The target is the regulatory protein GemA from Maridesulfovibrio sp.

Target sequence: MTNHKKALIQKAAIGRRQIPIDDEAYYTLLRTRYGVESSKDLSVKQLGDLLGLYSRQFGWEPKPKMKKGKAPKAKAAQAQVRLIFVLWRQLAELGEIRDGSREATVSWVQKQTVCDEQPEGCADPNWLTPKQASGLVERLKKWQERVERRLKTGS

Starting binder sequence: SRRRRLYYQLLAYIVILRFLAPKASPRKRRIIRRMIREIRDVVNSDASERVRSRARRRARRVVRAILAQ

Co-folded model of the target and the binder:
């Protein structure tokens, strides 16, 4: 067994203890997705997939904390924030959204960013992180695509 | 928080159910799709801890039933 694989197995074990997933769900996932009873039996490729699920789907944050203040680099680019407002207004122009105002956009952004760590959401779009802003842009583009597809088929 | 833990547990069941669906019979696949929809409604509706807990128990039962031979 390679040192690389040993390190991945160890990382998966650490992450297992840190994610909020119960044992039954976890072992069911191992059996159904990977065909194994233990993470020790996973291939390197499968371990990478599992660690990805930890982060993307199971709320794993492997780095304990960033000791810095308010990272100025944590803010989304102005162009990305403007794009959110543009896409919202375009949905309003398509008739999907009744209120295309900046105030309505801000309210929607705040609601979309509510989470356990930030129960009030992000009240000011200029303080969105790049990841938050990118996610909101993606949601708005997908929403617009659905609306345009619906209009194209004569609904 | 416990409500947050339940949220991620429900997402885990969606991952499991989505993996099971293509391998399932048409009847089992319909049950799976209905369960996924139920989970999505719960996670998207700002549901209480009690509602999330009930959905998780139901998801567990569905997965067990699908896997039973």
């Amino acid at each position: 067994m390679t040192n690389h694989k040993k390190a991945l197995i160890q990382k998966a074990a650490i992450g297992r203890r840190q994610i909020p997933i119960d044992d039954e769900a976890y072992y069911t996932l191992l059996r159904t997705r990977y065909g194994v009873e233990s993470s020790k039996d996973l291939s390197v490729k499968q371990l990478g997939d599992l660690l990805g699920l930890y982060s993307r789907q199971f709320g794993w944050e492997p780095k304990p904390k960033m000791k810095k203040g308010k990272a100025p680099k944590a803010k989304a680019a102005q162009a990305q924030v403007r794009l959110i407002f543009v896409l919202w207004r375009q949905l309003a122009e398509l008739g999907e959204i009744r209120d295309g105002s900046r105030e309505a956009t801000v309210s929607w952004v705040q609601k979309q960013t509510v989470c356990d760590e930030q129960p009030e959401g992000c009240a000011d779009p200029n303080w969105l992180t790049p990841k938050q802003a990118s996610g909101l842009v993606e949601r708005l583009k997908k929403w617009q695509e659905r609306v345009e597809r619906r209009l194209k088929t004569g609904s | 928080s416990r409500r947050r833990r339940l949220y991620y547990q429900l997402l885990a069941y969606i991952v499991i159910l989505r993996f099971l669906a293509p391998k399932a019979s048409p009847r089992k696949r319909r049950i799976i799709r209905r369960m996924i929809r139920e989970i999505r409604d719960v996670v998207n509706s700002d549901a209480s801890e009690r509602v999330r807990s009930r959905a998780r128990r139901r998801a567990r039962r569905v997965v067990r039933a699908i896997l039973a031979q």

All structures and effects described here are computed, from models assessed where the two proteins meet, and none has been measured.

The first candidate combines Arg5Ile, Ile16Asn and Arg56Thr, and is predicted to be a loss for binding against the starting design, which serves as the template. In the template, binder Arg5 lies against target Pro20, Arg56 forms a salt bridge with target Asp22, and Ile16 rests on Ala25, Thr28 and Leu29 of a target helix. The candidate cannot be placed reliably. Losing a charge pair and putting an amide on a largely nonpolar patch could both be costly, but their effects cannot be separated.

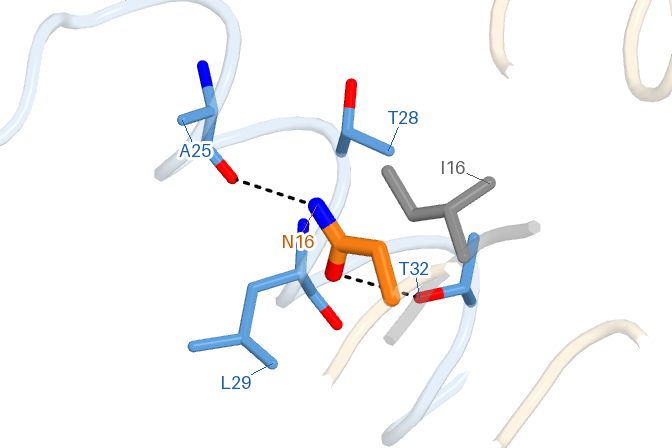
Binder Ile16Asn near target Ala25, Thr28, Leu29 and Thr32, with the old side chain gray, the new one orange and target residues blue. Only one of the repeated predictions is pictured each time, with dashes for its possible hydrogen bonds; the discussion ignores those that don't recur across predictions.

The computed effect of Ala12Phe on binding, judged against the template, is a reduction. Ala12, on the binder's first helix, holds its methyl group against target Ile21 and Phe58. Phenylalanine gives no dependable model of the complex, perhaps because the space is too shallow for a ring.

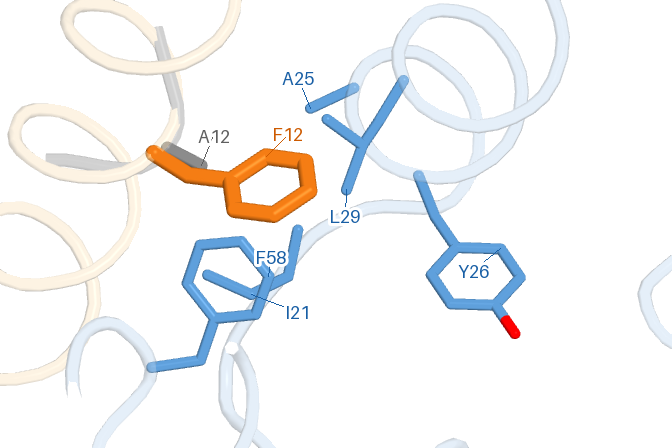
Ala12Phe laid onto the template pose, with target Ile21, Ala25, Tyr26, Leu29 and Phe58.

In the Ile16Met variant, predicted recognition of the target is much poorer. Methionine is hydrophobic too, but longer, unbranched and more flexible, and its complex is uncertain. The patch formed by target Ala25, Thr28 and Leu29 may therefore select for shape as well as nonpolar character.

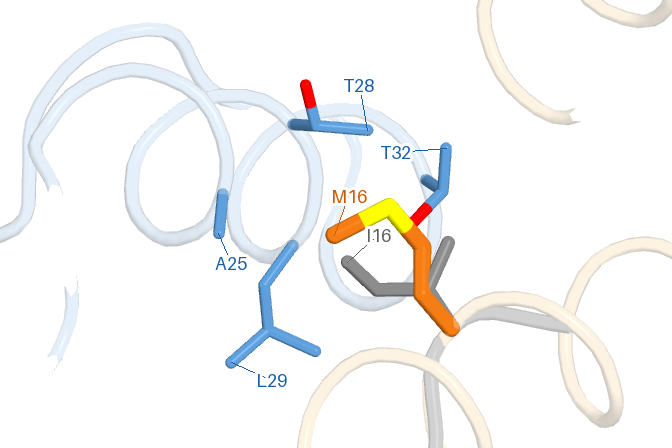
Ile16Met laid onto the template pose, with target Ala25, Thr28, Leu29 and Thr32.

Relative to the template, Gln9His is expected to bind about the same. Binder Gln9 hydrogen-bonds to the backbone of target Pro20 and touches Ile21. Histidine preserves these contacts and also meets Asp22, bonding to its backbone, while binder Arg56 loses its salt bridge to that residue. Gain and loss may cancel, and the template stays unchanged.

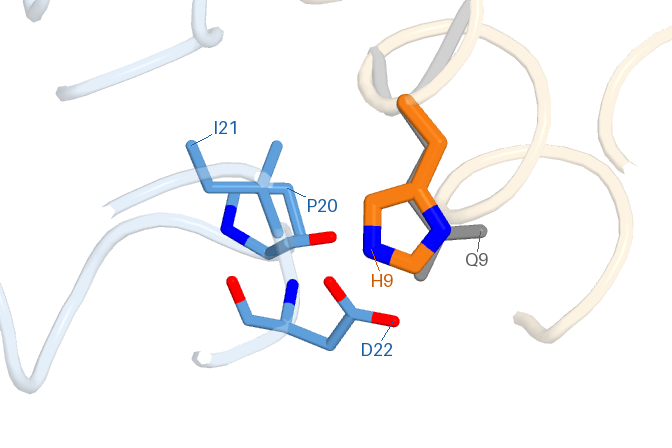
Gln9His with the old binder laid onto the new pose, beside target Pro20, Ile21 and Asp22.

For Lys23Val, the prediction is reduced binding. Binder Lys23, at the end of the first helix, only grazes target Thr32, yet valine leaves the binder's placement in doubt. So marginal a contact does not explain the result.

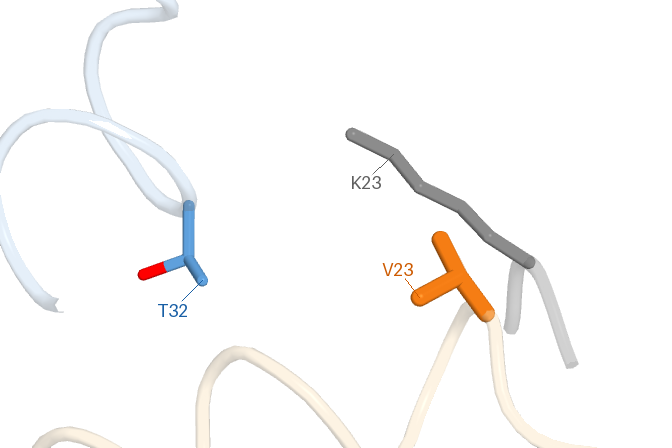
Binder Lys23Val beside target Thr32.

The Ile16Phe variant is classed as affinity-lowering in the computation. An aromatic ring replaces the branched side chain that fits against target Ala25, Thr28 and Leu29, and no trustworthy pose emerges. As with methionine, a larger hydrophobic residue seems a poor match for this surface.

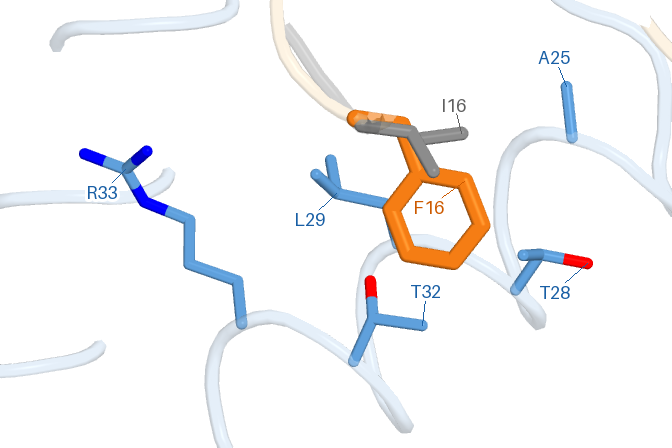
Ile16Phe laid onto the template pose, with target Ala25, Thr28, Leu29, Thr32 and Arg33.

By prediction, Lys23Arg is a large gain for binding. The contacts do not account for it: arginine gives up the lysine's faint touch on target Thr32 without finding a lasting partner, and the salt bridge from binder Arg56 to target Asp22 disappears. Both residues are positive, so charge alone is not the reason either. This candidate becomes the template.

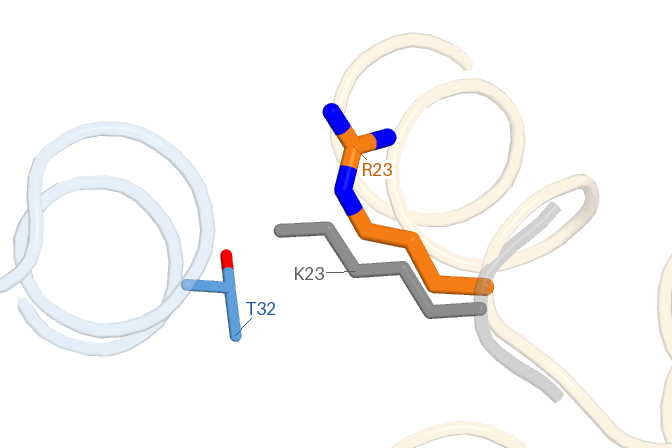
Binder Lys23Arg beside target Thr32.

The joint effect of Arg4Asn, Tyr8Leu and Phe19Glu on modelled binding is a large reduction. Binder position 4 loses a salt bridge with target Glu61, and Leu8 keeps target Pro20 and Phe58 but falls short of Gly59. Glu19 forms a salt bridge with target Arg33 while surrendering the phenylalanine's contact with Thr32. The binder shifts, and its Leu11 moves from target Gln57 to Phe58. The new charge pair evidently does not compensate, though no single substitution can be blamed.

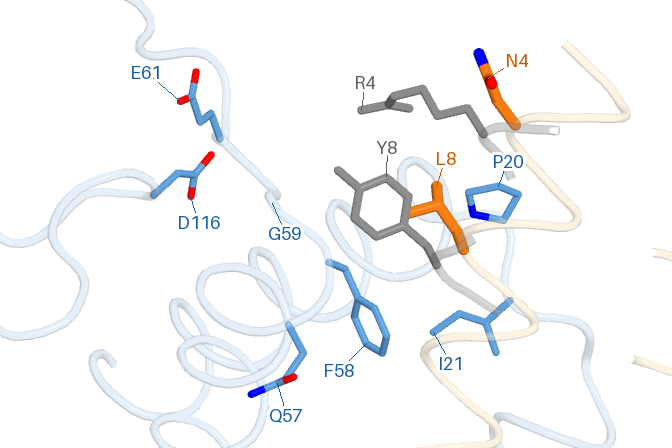
Tyr8Leu and Arg4Asn, with target residues including Pro20, Gln57, Phe58, Gly59 and Glu61.

With Ile39Leu, computed recognition of the target is poorer. Position 39 lies on the binder's second helix, and neither residue keeps any contact with GemA. Elsewhere, binder Gln9 loses target Ile21 and binder Leu11 loses target Gln57. A change in the binder's internal packing may be passed on to its first helix.

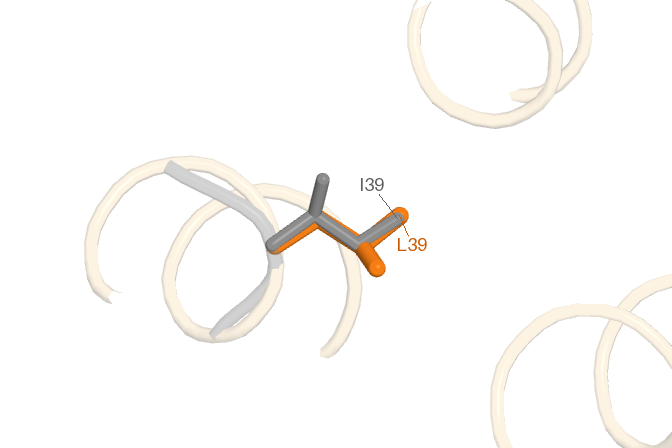
Binder Ile39Leu with the old binder laid onto the new pose, and no target residue near enough to draw.

Compared with the template, Tyr8Val is expected to bind far worse. Binder Tyr8 spans target Pro20, Phe58 and Gly59, linking two loop segments. Valine retains Pro20 and Phe58 and adds Ile21, but misses Gly59, and binder Leu11 again trades target Gln57 for Phe58. The resemblance to the Leu8 candidate suggests that smaller aliphatic residues lack the reach this site needs.

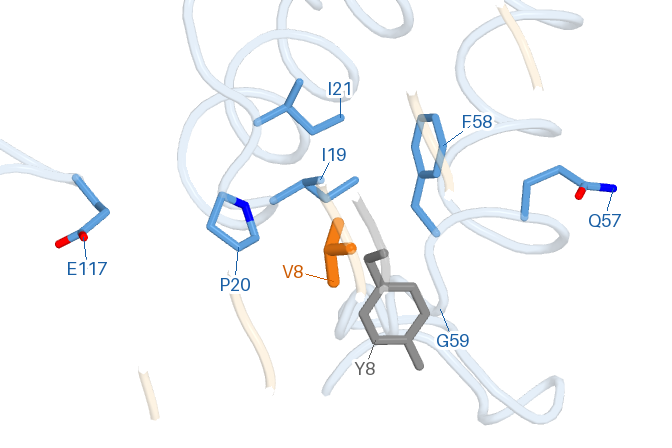
Binder Tyr8Val, with target residues including Pro20, Ile21, Gln57, Phe58 and Gly59.

Ala12Ile draws a prediction of sharply reduced binding. Where alanine sits snugly against target Ile21 and Phe58, isoleucine yields no convincing complex. Together with Ala12Phe, this points to a shortage of room, whether the added bulk is aromatic or aliphatic.

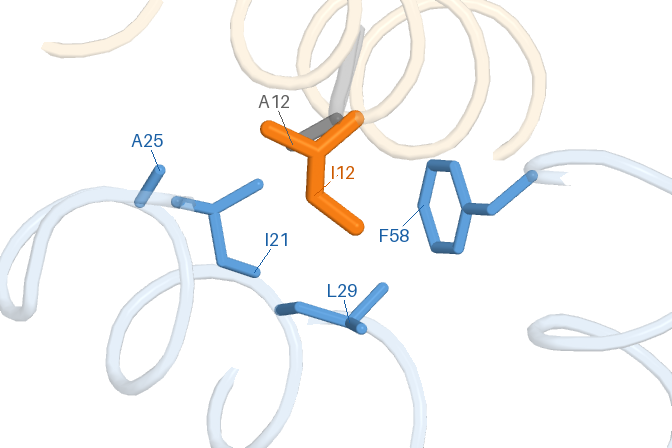
Binder Ala12Ile, with target Ile21, Ala25, Leu29 and Phe58.

The Leu67Ala variant is modelled as strongly affinity-lowering. Leu67, near the end of the binder's third helix, leans on target Thr32. Alanine no longer holds that contact, and binder Gln9 also loses target Ile21. The leucine plausibly secures this edge of the interface, and may help hold the binder's own helices together.

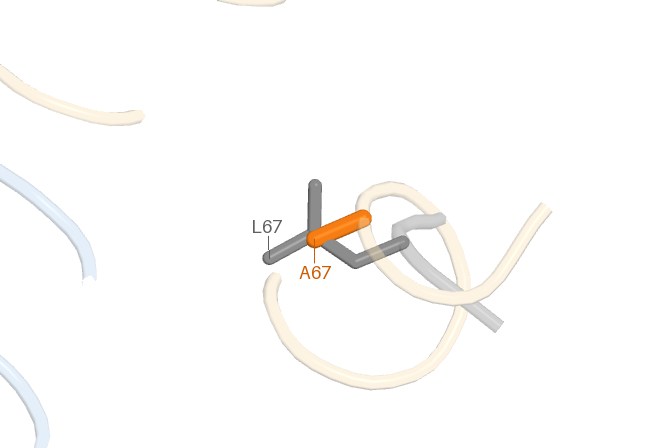
Binder Leu67Ala with the old binder laid onto the new pose, and no target residue near enough to draw.

On the predictions, Leu10Ile is a gain for binding. Position 10 is on the binder's first helix but has no persistent target contact with either residue. Binder Tyr13 gains a hydrogen bond to target Asp22, while binder Leu11 loses target Gln57. The benefit is presumably indirect, perhaps a small adjustment in how the helix sits. Ile10 joins Arg23 in the template.

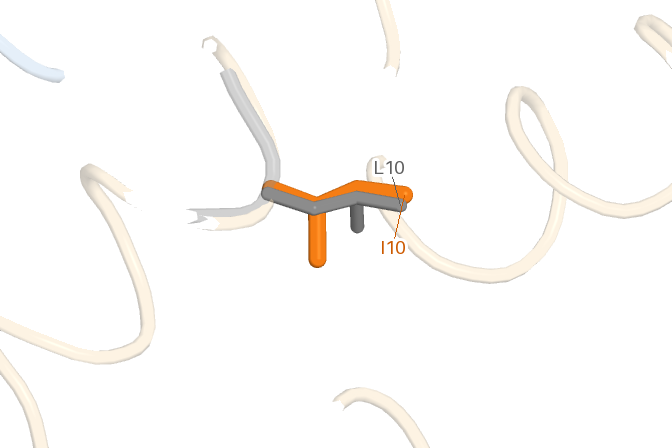
Binder Leu10Ile with the old binder laid onto the new pose, and no target residue near enough to draw.

The predicted effect of Gln9Asn, Phe19Ala and Ala59Gly together is an improvement in binding. Binder Asn9 keeps the hydrogen bond to the target's Pro20 backbone, adds one to the Asp22 backbone, and nestles against Ile21 and Asp22. Ala19 still meets target Thr32 and Arg33 without a ring, while position 59, on the third helix, remains out of contact.

Neighbouring binder residues also change partners. Arg4 bonds to the backbone of target Gly59, Arg5 forms a salt bridge with Asp22, and Val15 exchanges Gln57 for Leu29, while Tyr13 loses its bond to Asp22. The shorter amide appears to suit the loop, but histidine made similar contacts with no net gain, so credit belongs to the set. All three substitutions enter the template.

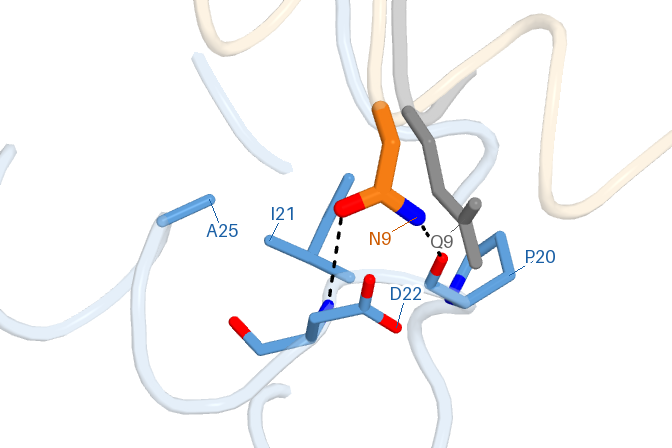
Binder Gln9Asn, with target Pro20, Ile21, Asp22 and Ala25.

When Ala12Phe is made in this updated template, predicted recognition is much poorer. This time a pose is obtained, in which the ring reaches target Ala25, Tyr26 and Leu29 as well as Ile21 and Phe58. However, the binder is displaced: its Arg4 loses the bond to target Gly59, and its Tyr8 leaves Gln57 and Gly59. The ring seems to win local contact by prying the neighbouring part of the helix away.

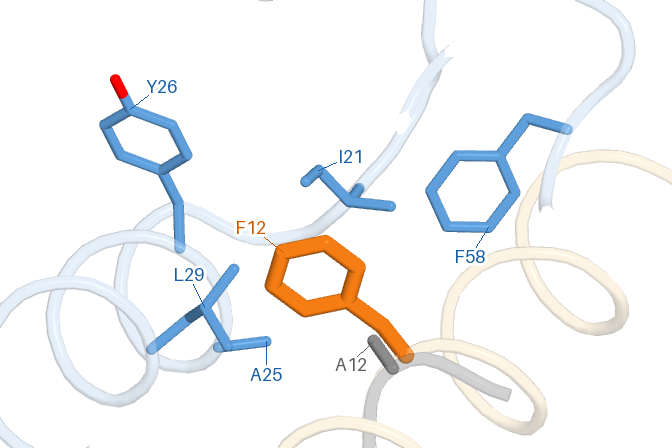
Binder Ala12Phe, with target Ile21, Ala25, Tyr26, Leu29 and Phe58.

Relative to the template, the candidate carrying Arg4Tyr, Ala12Leu and Arg60Ile is predicted to bind far worse. Binder Leu12 adds target Ala25 and Leu29 to its contacts, Ile60 only brushes the Glu24 that arginine lay against, and Tyr4 leaves Gly59 for Pro20, Leu87 and Lys141.

In the shifted pose, binder Arg3 reaches target Gln90 and Glu148, and Arg5 bonds to the Ile21 backbone. Yet Tyr8 loses target Gln57 and Gly59, and Asn9 loses its bond to Pro20. The displacement recalls Ala12Phe and fits crowding at position 12, although the other substitutions may contribute.

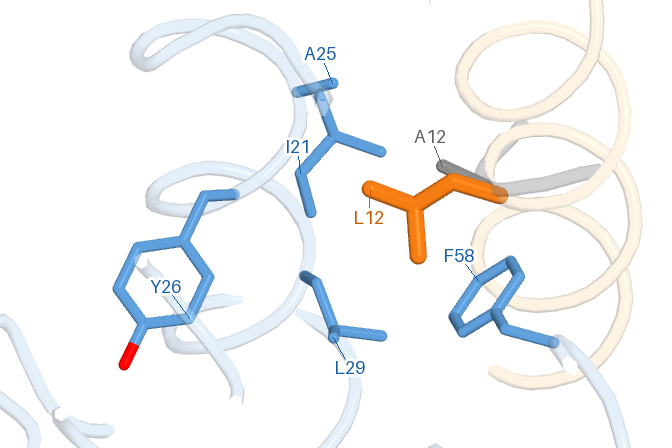
Ala12Leu with the old binder laid onto the new pose, beside target Ile21, Ala25, Tyr26, Leu29 and Phe58.

For Tyr8Phe, the computed verdict is weaker binding. Without its hydroxyl, the ring keeps target Pro20 and Phe58 but leaves Gln57 and Gly59 for Ile19. The binder moves, and its Arg4 switches from the backbone of target Gly59 to that of Gln18, also touching Pro20. Like leucine and valine, phenylalanine misses Gly59, which suggests that the full length or polar tip of tyrosine helps position the helix.

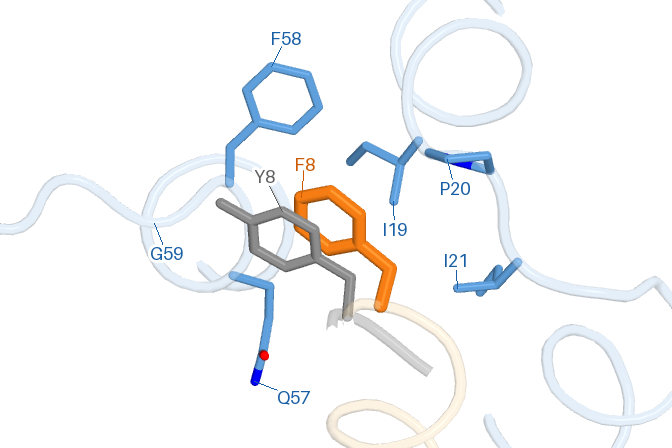
Binder Tyr8Phe, with target Ile19, Pro20, Ile21, Gln57, Phe58 and Gly59.

The variant combining Asn9Asp, Tyr13Met and Ile16Val is classed by prediction as strongly affinity-lowering. In the template, binder Asn9 bonds to the target loop, Tyr13 covers Ala25, and Ile16 meets Ala25, Thr28, Leu29 and Thr32. The candidate has no reliable pose. Aspartate lacks asparagine's hydrogen-bond donor and brings negative charge close to target Asp22, while the other substitutions shrink the packing surface. Any of these could be responsible.

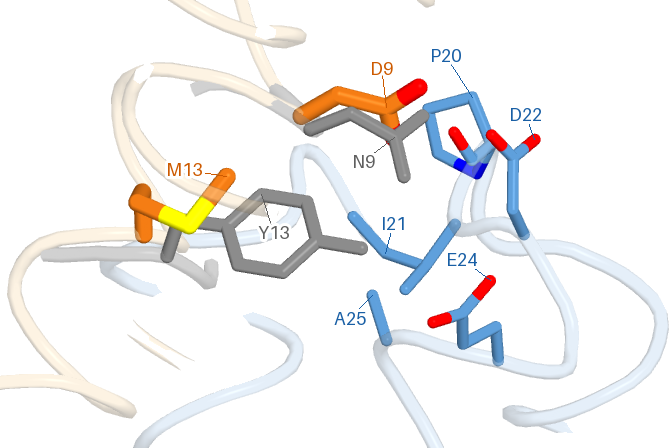
Asn9Asp and Tyr13Met laid onto the template pose, with target Pro20, Ile21, Asp22, Glu24 and Ala25.

The best design overall carries Gln9Asn, Leu10Ile, Phe19Ala, Lys23Arg and Ala59Gly. It is predicted to bind far better than the starting design, and its interface is modelled with confidence.

Final binder sequence: SRRRRLYYNILAYIVILRALAPRASPRKRRIIRRMIREIRDVVNSDASERVRSRARRRGRRVVRAILAQ

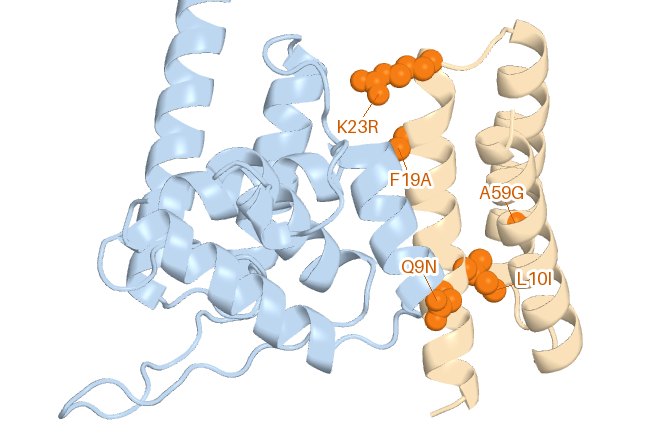
The whole final complex, with the target pale blue, the binder pale orange and side chains that differ from the start as orange spheres.

Against GemA, the predictions favor a binder whose first helix fits closely along the target. Position 8 prefers tyrosine, spanning target Pro20 and Gln57 to Gly59. Position 12 prefers a small alanine against Ile21 and Phe58, and position 16 an isoleucine on Ala25, Thr28, Leu29 and Thr32. At position 9, an uncharged hydrogen-bonding side chain suits the target's Pro20 to Asp22 loop, with asparagine in the best design. Binder Tyr13, Val15 and Leu20 extend the packing, and alanine can serve at position 19.

Around this core, the favored design sets binder Arg4 at the backbone of target Gly59, Arg5 at Asp22, and Arg60 and Arg64 at Glu24, although none of these arginines is tested alone. The predictions also favor keeping Leu67 against target Thr32, along with Arg23, Ile10 and Ile39, which matter without steady contact. They disfavor bulk at position 12, shorter side chains at 8 and 67, methionine or phenylalanine at 16, and new contacts that come at the cost of the binder's hold on the target segment from Gln57 to Gly59.